Engineer: The target is an EthD domain-containing protein from Actinomycetes, possibly one domain of it: MARAQLIAYVSPSSPQQEEAFNQWYDEVHIPQVVERIPGVVGGNRFRLATAQLVSAAELPARRYLAVYELDTDDLQSLANRLAEALGDGTLDITDAIDMTDQAPVLHFYEPV

The starting nanobody, numbered sequentially along its chain, is: QVQLVESGGGLVQAGDSLRLSCAASGRTSGIIRMGWFRQAPGKERERVASILLIIGLPDYADSVKGRFTISRDNAKRTLYLQMNTLKPEDTAVYYCAAKDFSREIYWGQGTQVTVSS

The predicted pose of the binder on its target:
């Protein structure tokens, strides 16, 4: 069965915070999301590669990507639960993630 | 470490609109939530609206739902409150607030909104 996905484009808050951002994301954030949000079965992270088909001006400003695999029969309920968890202390947050200039962009995709 | 400066308050008549602005400066990278609170004379400060920055999710007090809209211009580091269909009971000092990842809350100086009948 094909799974839905949550795609998150994110940036560290500064170059100086990039190592802390990656460490928090890998060691805290993804594990918490998988453990604490029902229906999230895994997540993987990627960084924008130097190999590209287009010029730098056409690349996304947010250089990091997280892809979560979702197994749920009600995607909107999962989205609502995630939104609550991001705001109520269920998920730890860091000052190493940019929430202003390149704030996170989160979109859900379902199989075609 | 975060400074918040409100502007846009004033005297208006019932039914009018007003837009408040809150400019944020200083160490803003750790702010997780921003919002507007208000305090009328002799009353406790109450939450009006807030926005969870990581996903841009707004939340409103029941008394202002459908009339007020919170938004943010990330490039300008400015929080807005668009207040439509103002009522005399909206009269208050409006405060901008920011909460950081350590749960510390920073407040602006406040801006007066007065709605005459």

Analyst: All structures and binding effects here are computed from modelled interfaces, not measured.

Engineer: Is binding to the target enhanced by S29->D in the binder's CDR1?

Analyst: No, predicted binding is essentially unaltered. The serine only grazes target D95 and I97. The aspartate rests against target S13 instead, while binder F101 gains contact with target I93 and binder I32 loses target M99. These changes may cancel out, and the starting design stays.

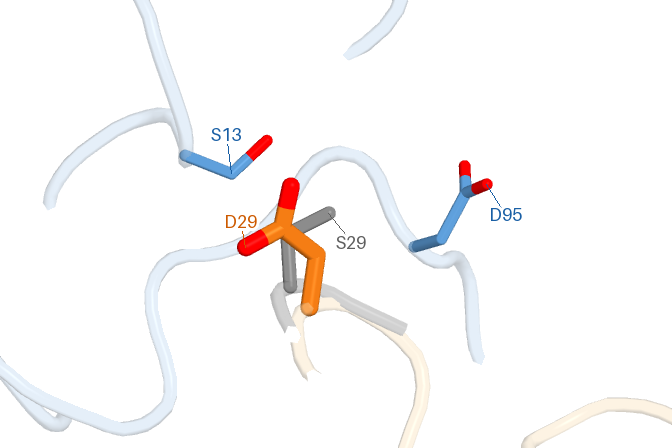
S29->D near target S13 and D95, with the old side chain in gray, the new one in orange and target residues in blue. Dashes in these pictures mark polar contacts in a single prediction; the text follows the consensus of the predictions, so the two can differ.

Engineer: Estimate whether G30->N, next door in CDR1, improves, impairs or maintains binding.

Analyst: It likely impairs binding, so we keep the glycine. G30 lies at the edge of target D95, and with asparagine there the complex cannot be modelled reliably. The loop may need glycine's small size or backbone freedom, though so faint a contact cannot establish that.

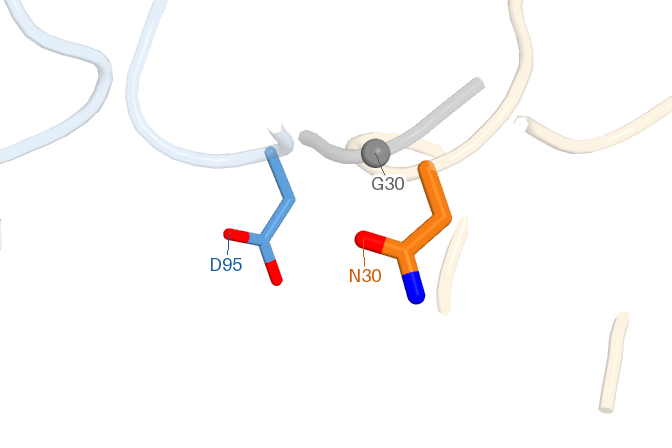
G30->N shown with target D95.

Engineer: Verdict on F101->V in CDR3?

Analyst: Beneficial in the prediction. The phenylalanine lies against target D95, whereas valine meets target I93, plausibly a better partner for a nonpolar side chain than a charged aspartate. Binder framework residue R72 also gains a hydrogen bond to the backbone of target M99. This mutant becomes the best design so far.

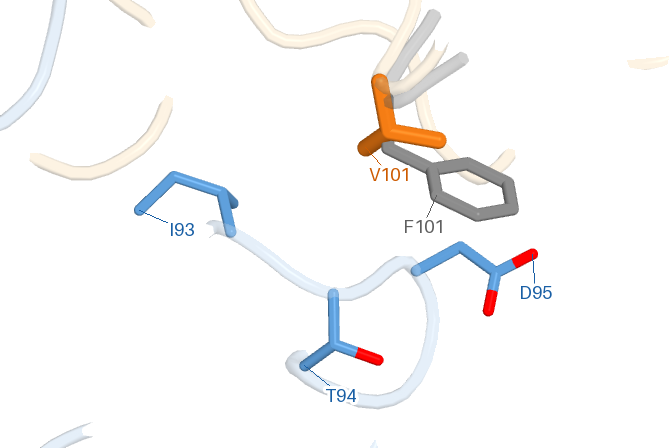
F101->V shown with target I93, T94 and D95.

Engineer: If R103->K went into CDR3, would the complex be more or less stable?

Analyst: About equally stable, as modelled. The arginine just brushes target G89, and lysine finds no lasting partner, although binder R33 picks up a hydrogen bond to the backbone of target G87. Swapping one positive side chain for another at the rim seems to cost little. R103 stays.

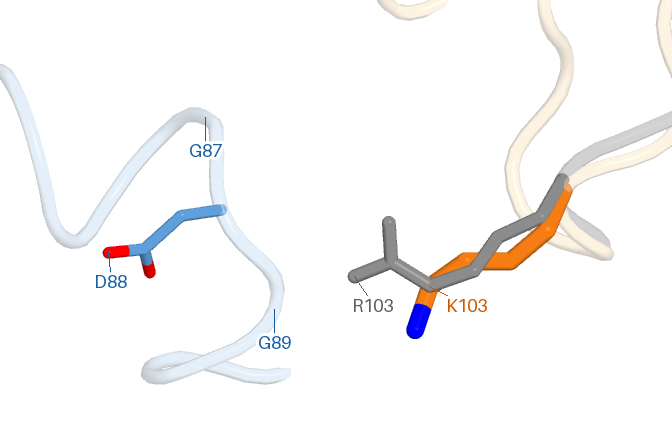
R103->K shown with target G87, D88 and G89.

Engineer: Does I54->S in CDR2 enhance binding?

Analyst: No, predicted binding is greatly diminished. The isoleucine nestles among target L86, I93, M99 and P104, a hydrophobic cluster, and the serine mutant has no dependable binding orientation. A small polar group probably leaves that space unfilled and offers the nonpolar walls little. We discard it.

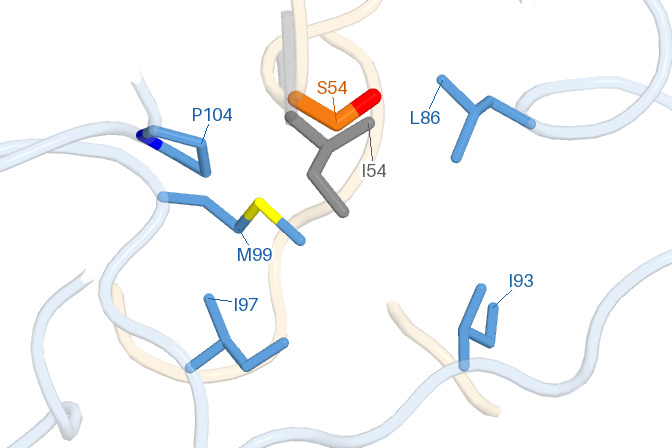
I54->S shown with target L86, I93, I97, M99 and P104.

Engineer: What is your estimate for I55->Q, also in CDR2?

Analyst: It likely impairs binding severely, and we drop it. I55 covers target A83 and L86 in a helix and L106 in a strand. With glutamine, the binder's placement becomes uncertain. Burying an amide against these nonpolar residues would strip it of water without supplying good hydrogen-bond partners, which may explain the loss.

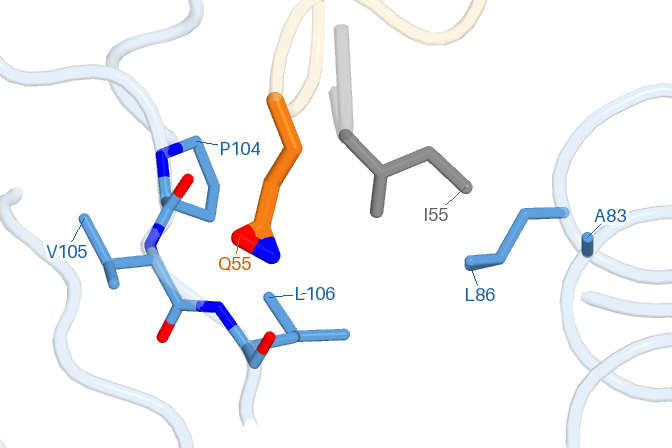
I55->Q, laid onto the earlier design's pose, shown with target A83, L86, P104, V105 and L106.

Engineer: And the verdict on L52->F in the same loop?

Analyst: Predicted to be strongly detrimental. The leucine fits against target L86 and G87, while phenylalanine yields no trustworthy arrangement of the complex. Both are hydrophobic, so shape is the likelier problem: a rigid ring may not fit so close to the target's helix. L52 stays.

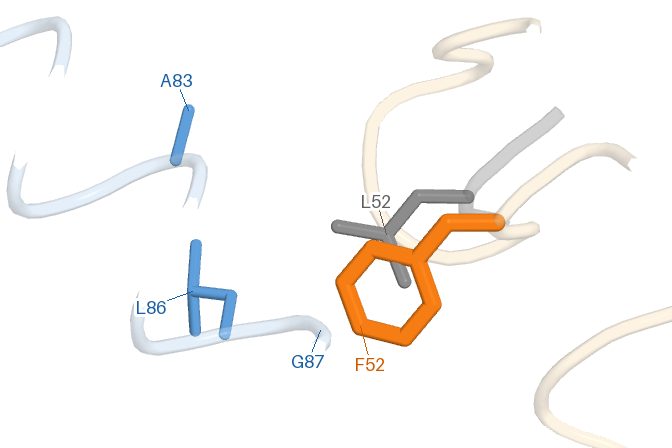
L52->F shown with target A83, L86 and G87.

Engineer: Would I54->F make the complex more or less stable?

Analyst: More stable, according to the prediction. Phenylalanine keeps the isoleucine's contacts with target L86, I93, M99 and P104, and also reaches target I97. This hollow apparently has room for a larger nonpolar group. The best design so far now carries F101->V + I54->F.

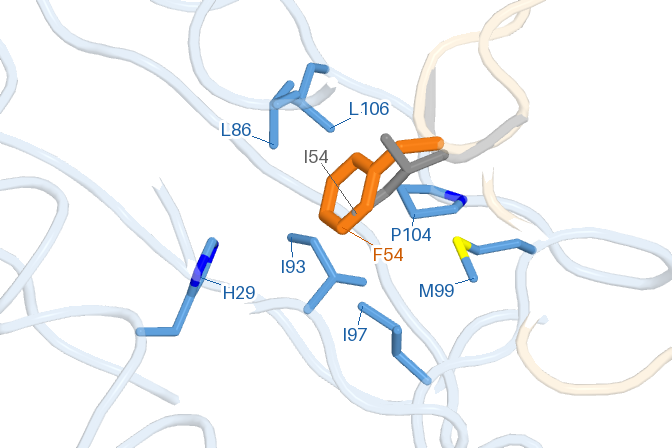
I54->F shown with target H29, L86, I93, I97, M99, P104 and L106.

Engineer: Is binding enhanced by L53->F in CDR2?

Analyst: No, it is predicted to fall sharply. The leucine only skims target M99 and A103, and the ring finds no consistent contact. The binder also shifts, pulling its I32 and F54 away from target I93 and its L52 away from target G87. In this sequence, the replacement seems to unsettle the contacts around it, so we keep L53.

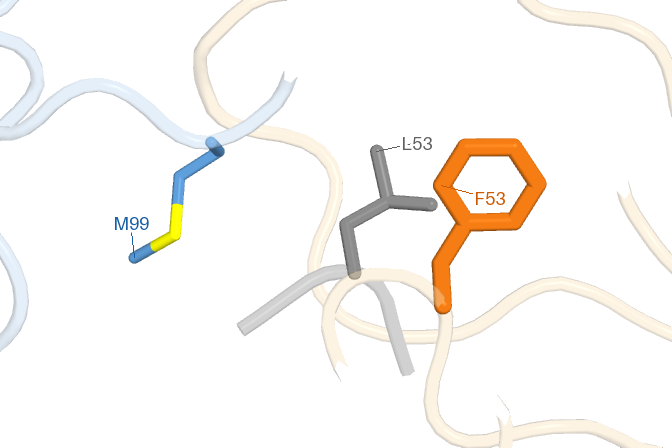
L53->F shown with target M99.

Engineer: Would you expect L52->Y to improve, impair or maintain binding?

Analyst: It likely impairs binding badly. In place of leucine's fit against target L86 and G87, tyrosine leaves the binding mode unresolved. That echoes phenylalanine at this position and suggests that the ring's bulk is the trouble. We leave it out.

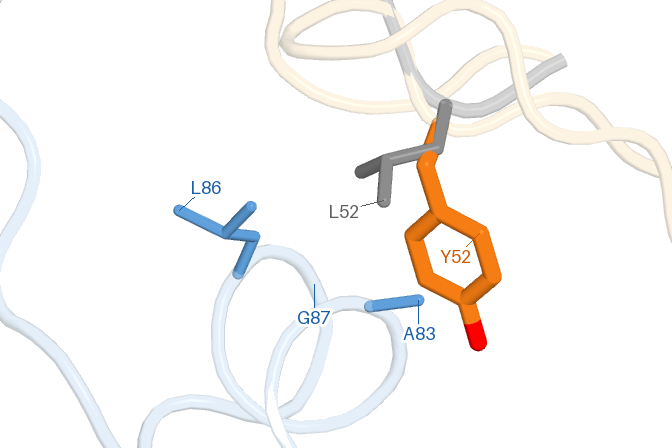
L52->Y shown with target A83, L86 and G87.

Engineer: What is the verdict on R103->I in CDR3?

Analyst: Detrimental, as computed. The arginine lightly touches target D88 and G89, and isoleucine retains only the faint G89 contact. Binder K99 gains a hydrogen bond to the backbone of target G87, but binder L52 loses its contact with G87. Since lysine is tolerated here, a positive or polar side chain may suit this acidic edge better. We keep arginine.

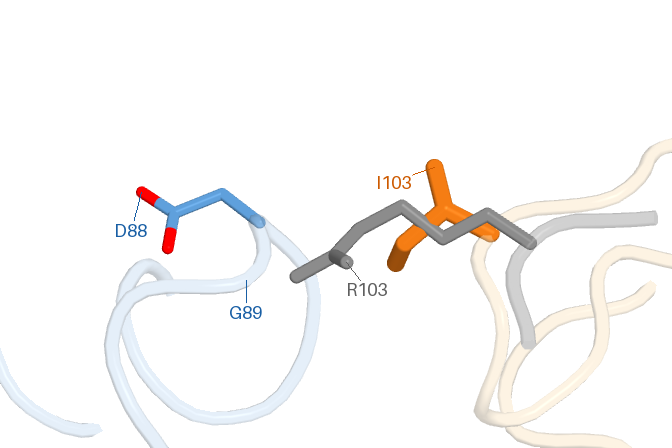
R103->I shown with target D88 and G89.

Engineer: With R27->Y + L53->V + I55->V, spanning CDR1 and CDR2, would the complex be more or less stable?

Analyst: Much less stable in the model. At binder position 27, a salt bridge to target D95 gives way to a hydrogen bond and packing with that residue. V53 settles against target M99, which leucine only skims. The shorter V55 holds target L106 but gives up A83 and L86, and binder L52 loses target G87. The lost charge pair and thinner hydrophobic cover could both matter, but no single replacement can be blamed. None is carried forward.

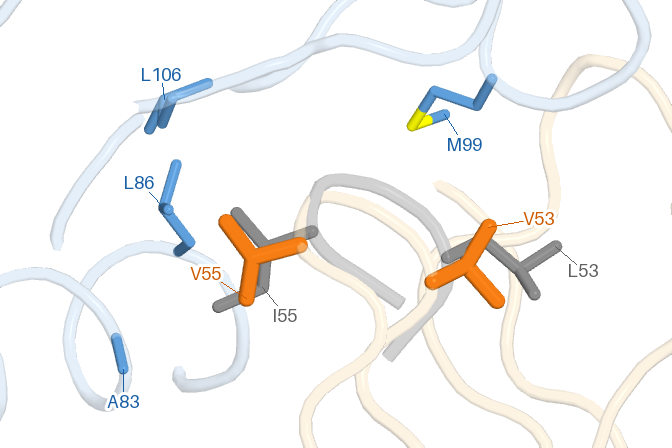
I55->V and L53->V shown with target A83, L86, M99 and L106.

Engineer: Does S29->R in CDR1 enhance binding?

Analyst: No, the prediction is essentially unaltered. Where serine grazes target D95, arginine forms a salt bridge with it and lies against both D95 and target S13. Binder V101 also gains target T94. The added contacts bring no clear benefit, perhaps because an exposed charge pair competes with water. The best design so far is unchanged.

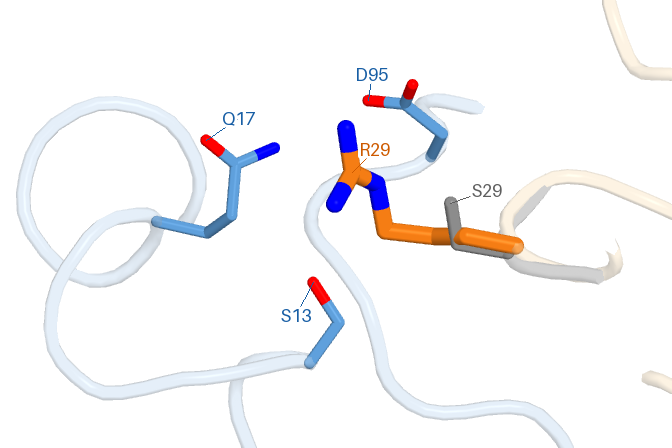
S29->R shown with target S13, Q17 and D95.

Engineer: Estimate the effect of F54->N in CDR2.

Analyst: It likely impairs binding heavily. The ring spans target L86, I93, I97, M99 and P104, whereas the asparagine mutant cannot be placed with any certainty. As with serine, a small polar side chain seems a poor match for this greasy pocket. F54 stays.

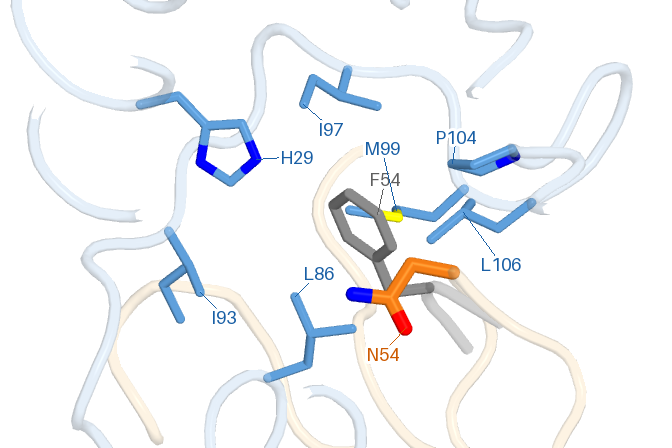
F54->N shown with target H29, L86, I93, I97, M99, P104 and L106.

Engineer: Verdict on S29->R + L53->F + P58->K, across CDR1 and CDR2?

Analyst: Predicted to be beneficial, making this the best design so far. R29 replaces serine's light touch on target D95 with a salt bridge, a hydrogen bond to its backbone, and packing against D95 and target S13. F53 rests on target T100, where leucine only skims target M99 and A103. Binder V101 adds target T94. Neither proline nor lysine at binder position 58 holds a steady contact.

Alone, S29->R is predicted to be neutral and L53->F very harmful, so the gain belongs to the combination. Removing the proline might let CDR2 accommodate the ring, but P58->K has no mutant of its own to support that idea.

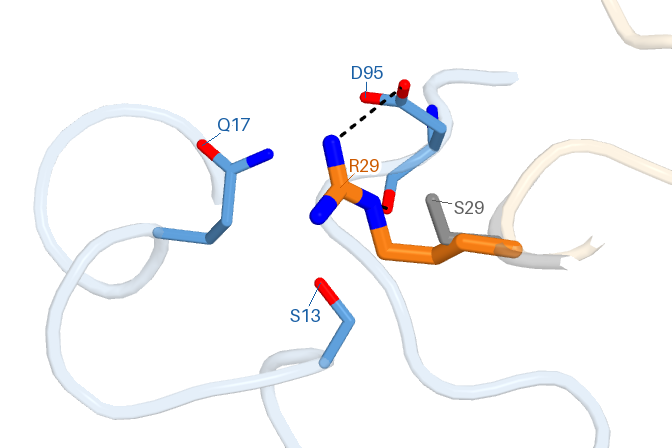
S29->R shown with target S13, Q17 and D95.

Engineer: If L52->Y went into this new background, would the complex be more or less stable?

Analyst: Far less stable, by prediction. Leucine contacts target L86 and G87, while tyrosine keeps only G87. The ring apparently cannot reproduce leucine's fit against the helix here either, so L52 stays.

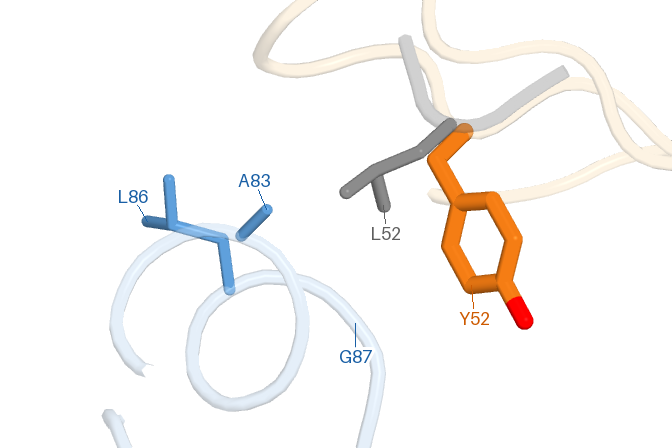
L52->Y shown with target A83, L86 and G87.

Engineer: Which design is best overall?

Analyst: The one carrying S29->R + L53->F + I54->F + P58->K + F101->V. It is predicted to bind far better than the start, with a confidently modelled interface. Its sequence is: QVQLVESGGGLVQAGDSLRLSCAASGRTRGIIRMGWFRQAPGKERERVASILFFIGLKDYADSVKGRFTISRDNAKRTLYLQMNTLKPEDTAVYYCAAKDVSREIYWGQGTQVTVSS

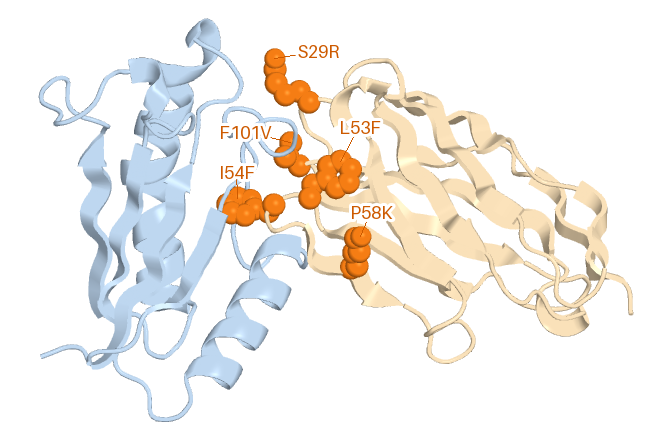
The whole final complex, with the target in pale blue, the binder in pale orange and side chains that differ from the start as orange spheres.

Engineer: What does this target want from a binder?

Analyst: The predictions favor a well-fitted hydrophobic CDR2. Binder position 54 wants a large nonpolar side chain, with phenylalanine the best of those tried, among target L86, I93, I97, M99 and P104. Leucine suits position 52 against target L86 and G87, and isoleucine suits position 55 against target A83 and L86. Binder I32 and V101 extend this nonpolar surface over target I93, with valine preferred to phenylalanine at 101.

Around that core, the modelled interface uses polar contacts. Binder R72 and N74 hydrogen-bond to the backbone of target M99 and T100, and binder R29 pairs with target D95, though that replacement alone brings no clear gain. Binder R103 ends up with a salt bridge to target D92 and a hydrogen bond to the backbone of target G89, consistent with a preference for positive charge there.

The predictions argue against polar side chains at binder positions 54 and 55, aromatic rings at 52, isoleucine at 103 and asparagine in place of G30. They favor phenylalanine at 53 only in the company of R29 and K58.